Substitutions in a minibinder against an AsnC/Lrp ligand binding domain

The target was the transcription regulator AsnC/Lrp ligand binding domain-containing protein from Candidatus Lokiarchaeota archaeon.

Target sequence: MKLIIINIKMTECYIFLKIQTGFVEDAVLKLKEMEEVSEANVVTGSIDAIVKVQGDDIQMISNVILKRIHRIDGIERTSTHFIVPL

Starting minibinder: SNESKEELIERIEELLEEIEEMLEQLRKLKPTEFNDSLINLFEQLANFLEYMLDELQEGDDEEDEEDAEFMLEQLEEIFEQFEAHFKRVLAQ

Backbone model:
Amino acid sequence: MKLIIINIKMTECYIFLKIQTGFVEDAVLKLKEMEEVSEANVVTGSIDAIVKVQGDDIQMISNVILKRIHRIDGIERTSTHFIVPL
Amino acid sequence: SNESKEELIERIEELLEEIEEMLEQLRKLKPTEFNDSLINLFEQLANFLEYMLDELQEGDDEEDEEDAEFMLEQLEEIFEQFEAHFKRVLAQ
């Protein structure tokens, strides 16, 4: 069986999240359920979670951030870092 | 923030001008995977800003202006990140 590799260029980013105390686990579990989210992890340090998001372009990802991610209870701030493919 | 529709349009137009100037310089560079990827990201940013401009010029809904202001703040932060990479590519 031959694996068919299609060269699909998705736009990807990491989003660093500050989340209100008491909301971290529930917020990250909701993020994990989103189709656009490939990874969501609680982390140690000055930020509370790191999420990897993929989409067709910046517009799609920005809409996901505004309309879905920012509406999750407890999310206080996001910082979005787009991946520059090499 | 209580920015007017006209103020948001002006900010978007100024950002688009900056992006187009950077794209002009980037397109003159040697085609590498990194340079091409950076160009693509700047193009995506410009396309989204043009979409926002069209939406603002059509709408009069105050809620649309609040969403646009929030989104523009996010895109300005993204632009600052892209600008930093642009300057590294053009370092002399």

All structures and binding effects described here were predicted by computation, and none was measured.

1. F48E/Y51F/F82Y ranked far worse than the starting design, which remained the current lead. In the binder's second helix, Phe48 had packed against target Gln59 and Ser62, and Tyr51 against Gln59. Binder Phe82, in the third helix, had rested on target Ile58 and Phe82. The variant gave no reliable pose. Burying a charge in place of a phenyl ring could have been costly, but no single substitution could be blamed.

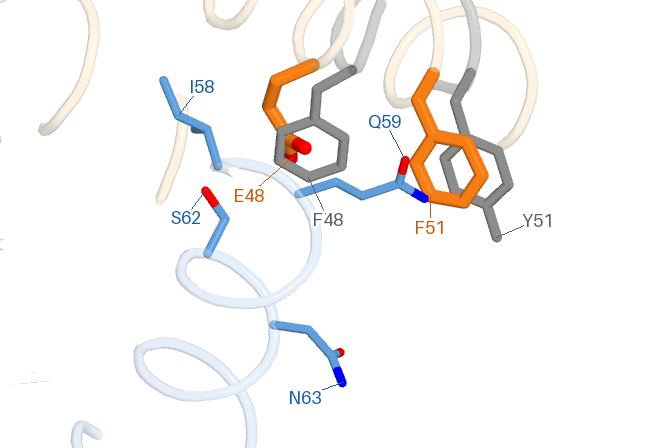
F48E and Y51F near target Ile58, Gln59, Ser62 and Asn63, with old side chains gray, new ones orange and target residues blue. Each close-up shows one of several predicted models, with close polar atoms joined by dashes; the text counts only contacts that most of the models share.

2. Q81S was expected to be a weaker binder than the current lead. Gln81, in the third helix, had hydrogen-bonded to the backbone of target Thr80, a strand residue. Serine, probably too short to reach, made no lasting contact, and the packing between the Phe82 rings of the two chains also disappeared. Binder Glu63 gained a salt bridge to target Arg71, and binder Gln74 a hydrogen bond to the backbone of target Thr78, but these apparently did not compensate.

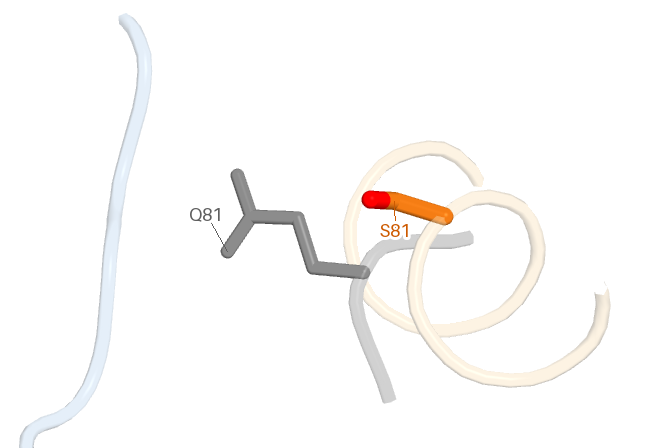
Q81S, with the old binder laid onto the new pose and no target residue close enough to draw.

3. Q44P/F48L/E77D ranked far worse. Binder Gln44 had hydrogen-bonded to target Thr11 and the Ile58 backbone while packing against Asp57 and Ile58, whereas binder Glu77 had only grazed target Ser79. The variant could not be placed with confidence. Proline lacks the glutamine amide and tends to disrupt a helix, making it a plausible cause, although the smaller side chain at 48 may have contributed.

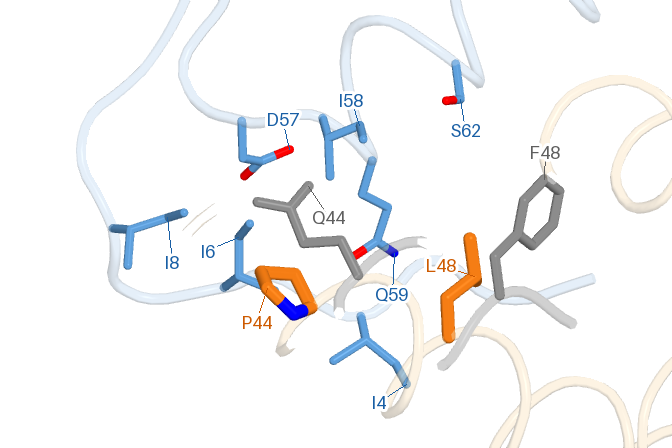
Q44P and F48L, with target residues including Asp57, Ile58, Gln59 and Ser62.

4. With E33I/L41R/Q74V, the design was expected to be a much weaker binder. Binder Glu33 and Leu41 had lain against Leu86 and Val84, respectively, in the target's C-terminal loop, while binder Gln74 had only brushed target Thr78. No dependable complex emerged. Arginine's charge seemed a poor match for the nonpolar Val84, though that substitution was not tested alone.

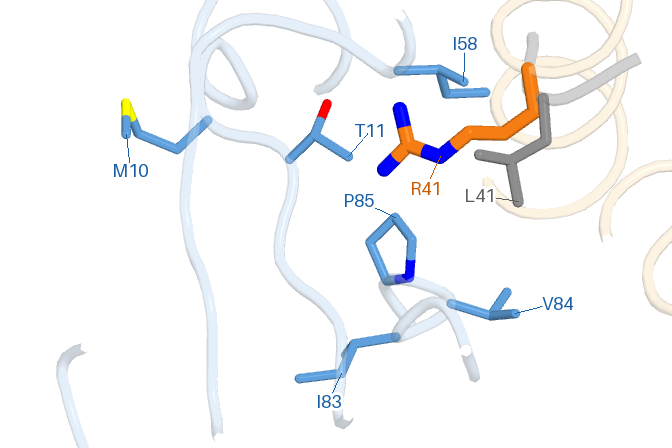
L41R near target Met10, Thr11, Ile58, Ile83, Val84 and Pro85.

5. E33K/F34Y/F48I ranked worse than the current lead. Binder Lys33 still touched target Leu86, and Tyr34 kept the phenylalanine's contacts with target Val84 and Leu86. Ile48, however, packed against target Ile58 and Gln59 and no longer reached Ser62. Binder Gln44 also lost its hydrogen bond to target Thr11, and binder Tyr51 left target Gln59. These losses clustered around position 48, suggesting that a short, branched side chain seated the helix less well, without excluding effects from 33 and 34.

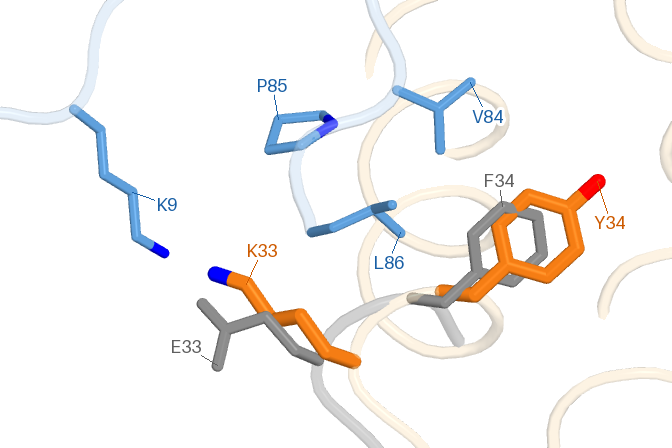
F34Y and E33K beside target Lys9, Val84, Pro85 and Leu86.

6. Q44I, on its own, was expected to give a much weaker binder. No reliable pose was found. Isoleucine offers nonpolar surface, but its side chain cannot replace the glutamine's hydrogen bonds to target Thr11 and the Ile58 backbone. This variant isolated the importance of Gln44 and suggested that its amide helped fix the second helix on the target.

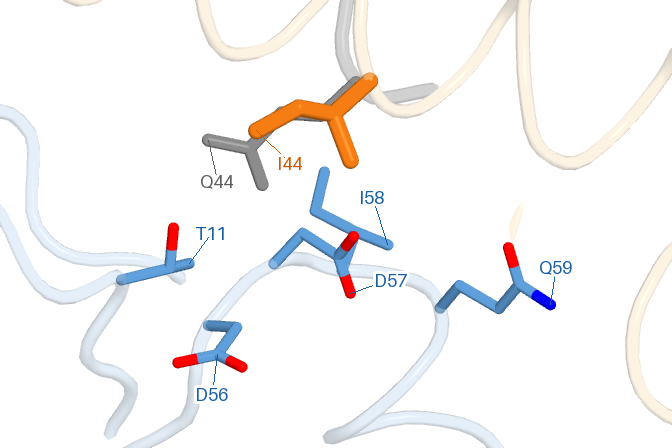
Q44I laid onto the earlier design's pose, with target Thr11, Asp56, Asp57, Ile58 and Gln59.

7. Q44N/F48Y/Y51H ranked far worse. All of these substitutions lay along the second helix, facing the region around target Ile58, Gln59 and Ser62, and the resulting pose was too uncertain to interpret. Asparagine retains an amide but is a methylene shorter than glutamine, so it may have fallen short of its partners. The altered rings at 48 and 51 could equally have mattered.

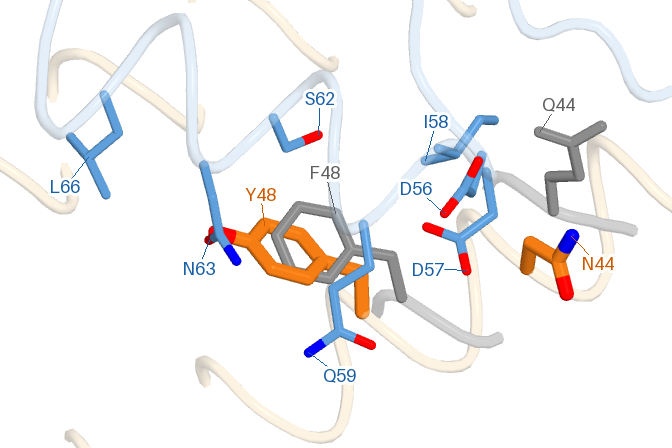
F48Y and Q44N, with target residues including Asp57, Ile58, Gln59, Ser62 and Asn63.

8. For Y51G/F70H/Q74K, the expectation was a much weaker binder. Binder Phe70, in the third helix, had packed against target Leu66 and His70. Histidine made that ring smaller and more polar, glycine removed the side chain that had met target Gln59, and lysine added a charge near target Thr78. Glycine also favors helices poorly. With no trustworthy pose, these possible costs could not be separated.

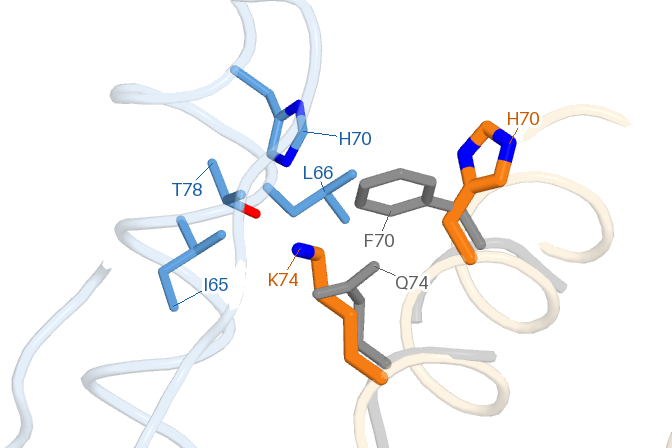
Q74K and F70H laid onto the earlier design's pose, with target Ile65, Leu66, His70 and Thr78.

9. A84V ranked better and became the current lead. Binder position 84, late in the third helix, made no persistent target contact as either alanine or valine. Elsewhere, binder Ser37 gained packing against the target's Val84, while binder Asp67 lost its contact with target Leu66. The contacts did not clearly explain the gain, which may have come from a small adjustment within the binder.

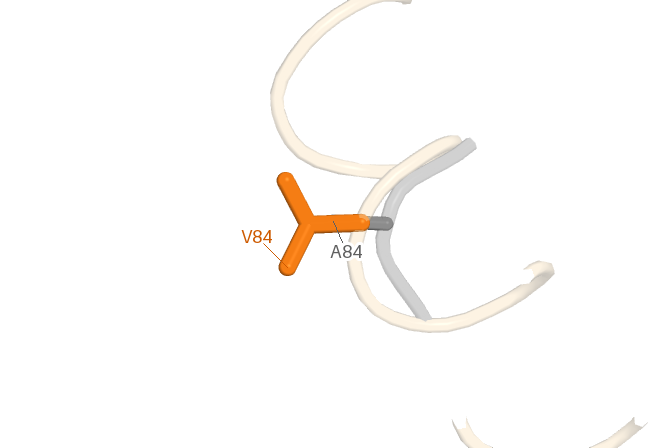
A84V, with no target residue near enough to be drawn.

10. F48Y, made on the new lead, was expected to be a weaker binder. Tyrosine kept the packing against target Gln59 and Ser62 and also reached Asn63, so a wider contact did not mean a better design. Its hydroxyl may have been partly buried without a hydrogen-bonding partner to repay the loss of water. The plain phenyl ring was retained.

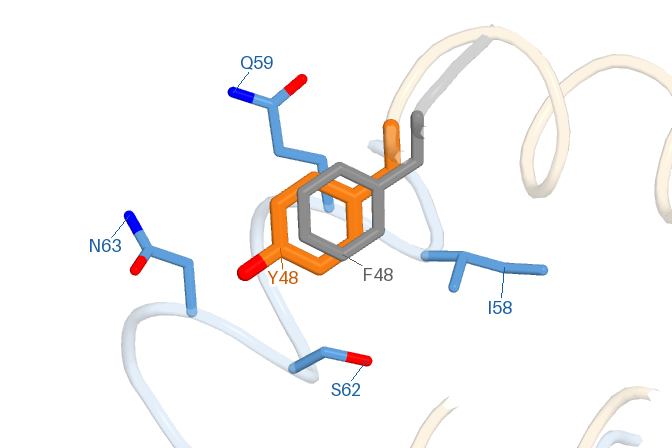
F48Y beside target Ile58, Gln59, Ser62 and Asn63.

11. S4V/E69I/M71L ranked better than the current lead and replaced it, with A84V carried along. Binder positions 4 and 69 had no steady target contact before or after. Binder Met71 had packed against Ser62, Asn63 and Leu66 on a target helix, and Leu71 kept Ser62 and Leu66. Being less flexible, leucine may have fitted this patch at a lower entropic cost, but the other substitutions could also have supplied the gain.

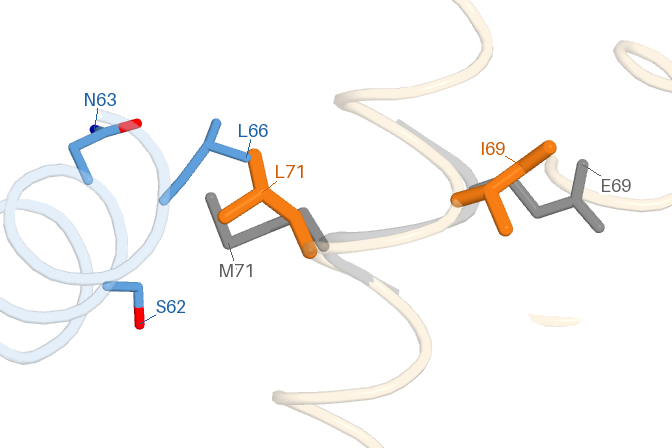
M71L and E69I, with target Ser62, Asn63 and Leu66.

12. D67S ranked worse. In the current lead, binder Asp67 in the third helix again touched target Leu66, and it formed a salt bridge with target Arg71. Serine traded these for a hydrogen bond to target Lys67, and binder Phe70 shifted from target Leu66 to Lys67. An acid probably suited this basic patch better, and the reduced cover over Leu66 may have added to the cost.

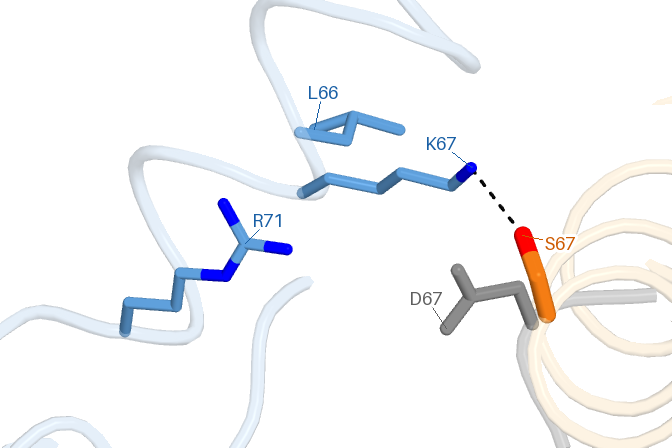
D67S near target Leu66, Lys67 and Arg71.

13. S37A/I69E/L75Q ranked about level with the current lead and was not adopted. Binder Ser37 had packed against target Val84 and Pro85 and hydrogen-bonded to the Pro85 backbone, whereas alanine kept only the Pro85 packing. Binder Leu75 had scarcely reached target Ile58 and Ser62, but Gln75 hydrogen-bonded to Ser62. Position 69 stayed out of contact. Binder Glu33 left target Leu86, and binder Asp67 lost its salt bridge to target Arg71. Gains and losses may have cancelled.

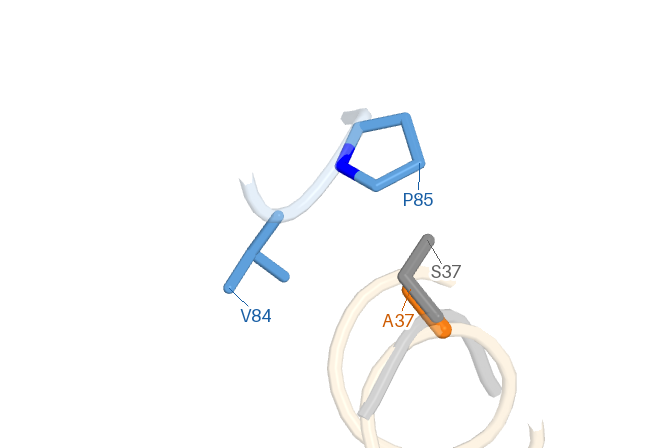
S37A beside target Val84 and Pro85.

14. S37V/F70W/F82L was expected to be a much weaker binder. Binder Trp70 kept the phenylalanine's packing against target Ile65, Leu66 and His70 and added a hydrogen bond to His70. However, binder Leu82 lost hold of target Ile58 and Phe82, and binder Val37, though still against target Val84 and Pro85, lacked the backbone hydrogen bond. Binder Glu33 and Leu41 also came away from target Leu86 and Val84. A loosened grip on the target's C-terminal region seemed the likeliest explanation.

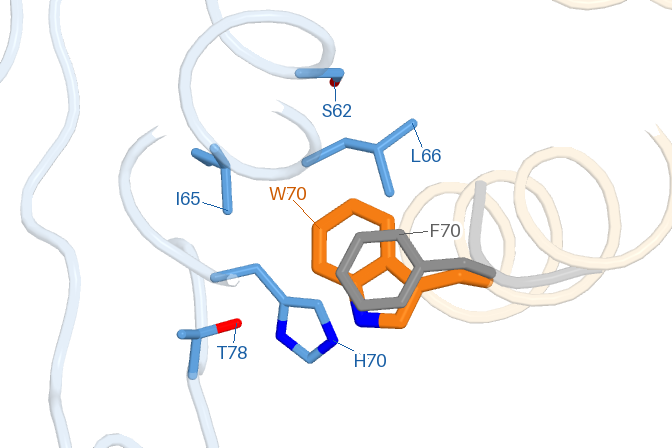
F70W among target Ser62, Ile65, Leu66, His70 and Thr78.

15. L45M/L71M/E77R ranked far worse. Binder position 45 still only skimmed target Ile58, and Met71 met target Ser62 and Leu66 as leucine had. Binder Glu77 had formed a salt bridge with the target's Arg77. Reversing its charge replaced this with a hydrogen bond to the target's Thr78 backbone and may have introduced repulsion. Binder Gln44 lost its bond to target Thr11, binder Gln81 its bond to target Thr80, and binder Leu41 its packing on target Val84. Binder Leu38 now touched that valine, and binder Glu63 and Asp67 paired with target Arg71 and Lys67, respectively, but this apparently did not make up for the losses.

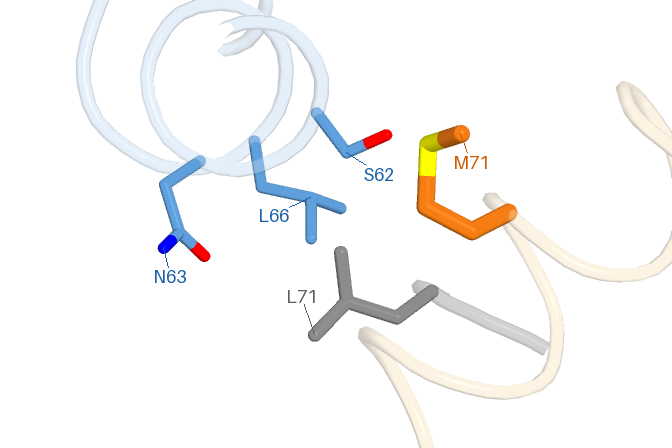
L71M with target Ser62, Asn63 and Leu66.

16. E24A/E55K/L75Q was expected to be a stronger binder and became the current lead. Binder positions 24 and 55, in the first and second helices, had no stable target contact in either form. Gln75 again turned a marginal leucine contact into a hydrogen bond with target Ser62, whose hydroxyl suits an amide partner. That bond plausibly helped, but L75Q had also been part of the level result in variant 13 and was never tested alone. The other substitutions made the binder less negative, which may have contributed.

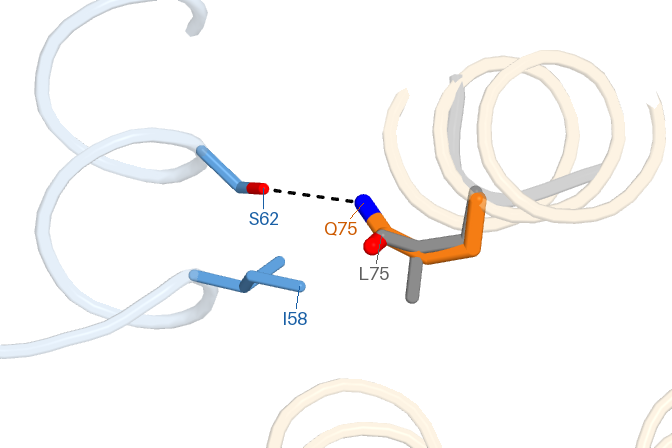
L75Q beside target Ile58 and Ser62.

The best design overall was this last one, carrying S4V/E24A/E55K/E69I/M71L/L75Q/A84V. It ranked far better than the start, and its interface was predicted with confidence.

Final sequence: SNEVKEELIERIEELLEEIEEMLAQLRKLKPTEFNDSLINLFEQLANFLEYMLDKLQEGDDEEDEEDAIFLLEQQEEIFEQFEVHFKRVLAQ

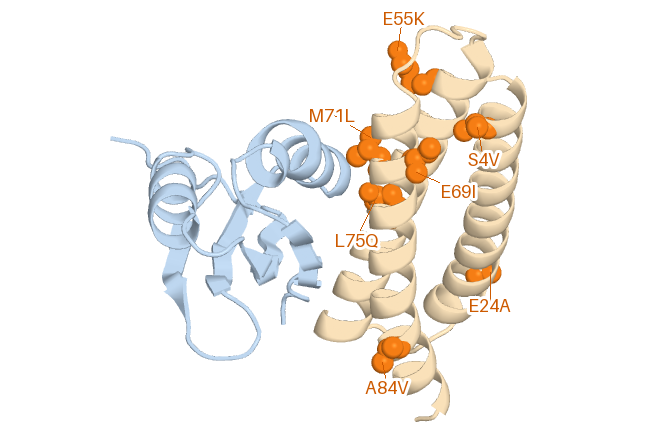
The final complex, with the target pale blue, the binder pale orange and side chains that differ from the start as orange spheres.

On the binder's second helix, the predictions favored glutamine at 44, bonded to target Thr11 and the Ile58 backbone, and phenylalanine at 48, against target Gln59 and Ser62, with Tyr51 alongside. Binder Glu33, Phe34, Ser37 and Leu41 covered the target's loop from Val84 to Leu86, mainly by packing, with the serine adding a backbone hydrogen bond.

On the third helix, they favored an acid at 67 facing target Arg71 and glutamine at 81 reaching the target's Thr80 backbone. The best design also placed nonpolar side chains on nonpolar patches: binder Phe70 and Leu71 around target Leu66, and binder Ile78 and Phe82 against the target's Phe82. Binder Gln74 and Gln75 offered amides to target Ser62.

The clearest changes to avoid, each tested alone, were isoleucine at binder position 44, tyrosine at 48, and serine at 67 or 81. Combined substitutions argued more tentatively against a positive charge at 41 or 77 and against replacing the phenylalanines at 70 and 82. Overall, the predictions favored keeping the aromatic packing and glutamine hydrogen bonds intact, since new contacts often failed to offset the loss of established ones.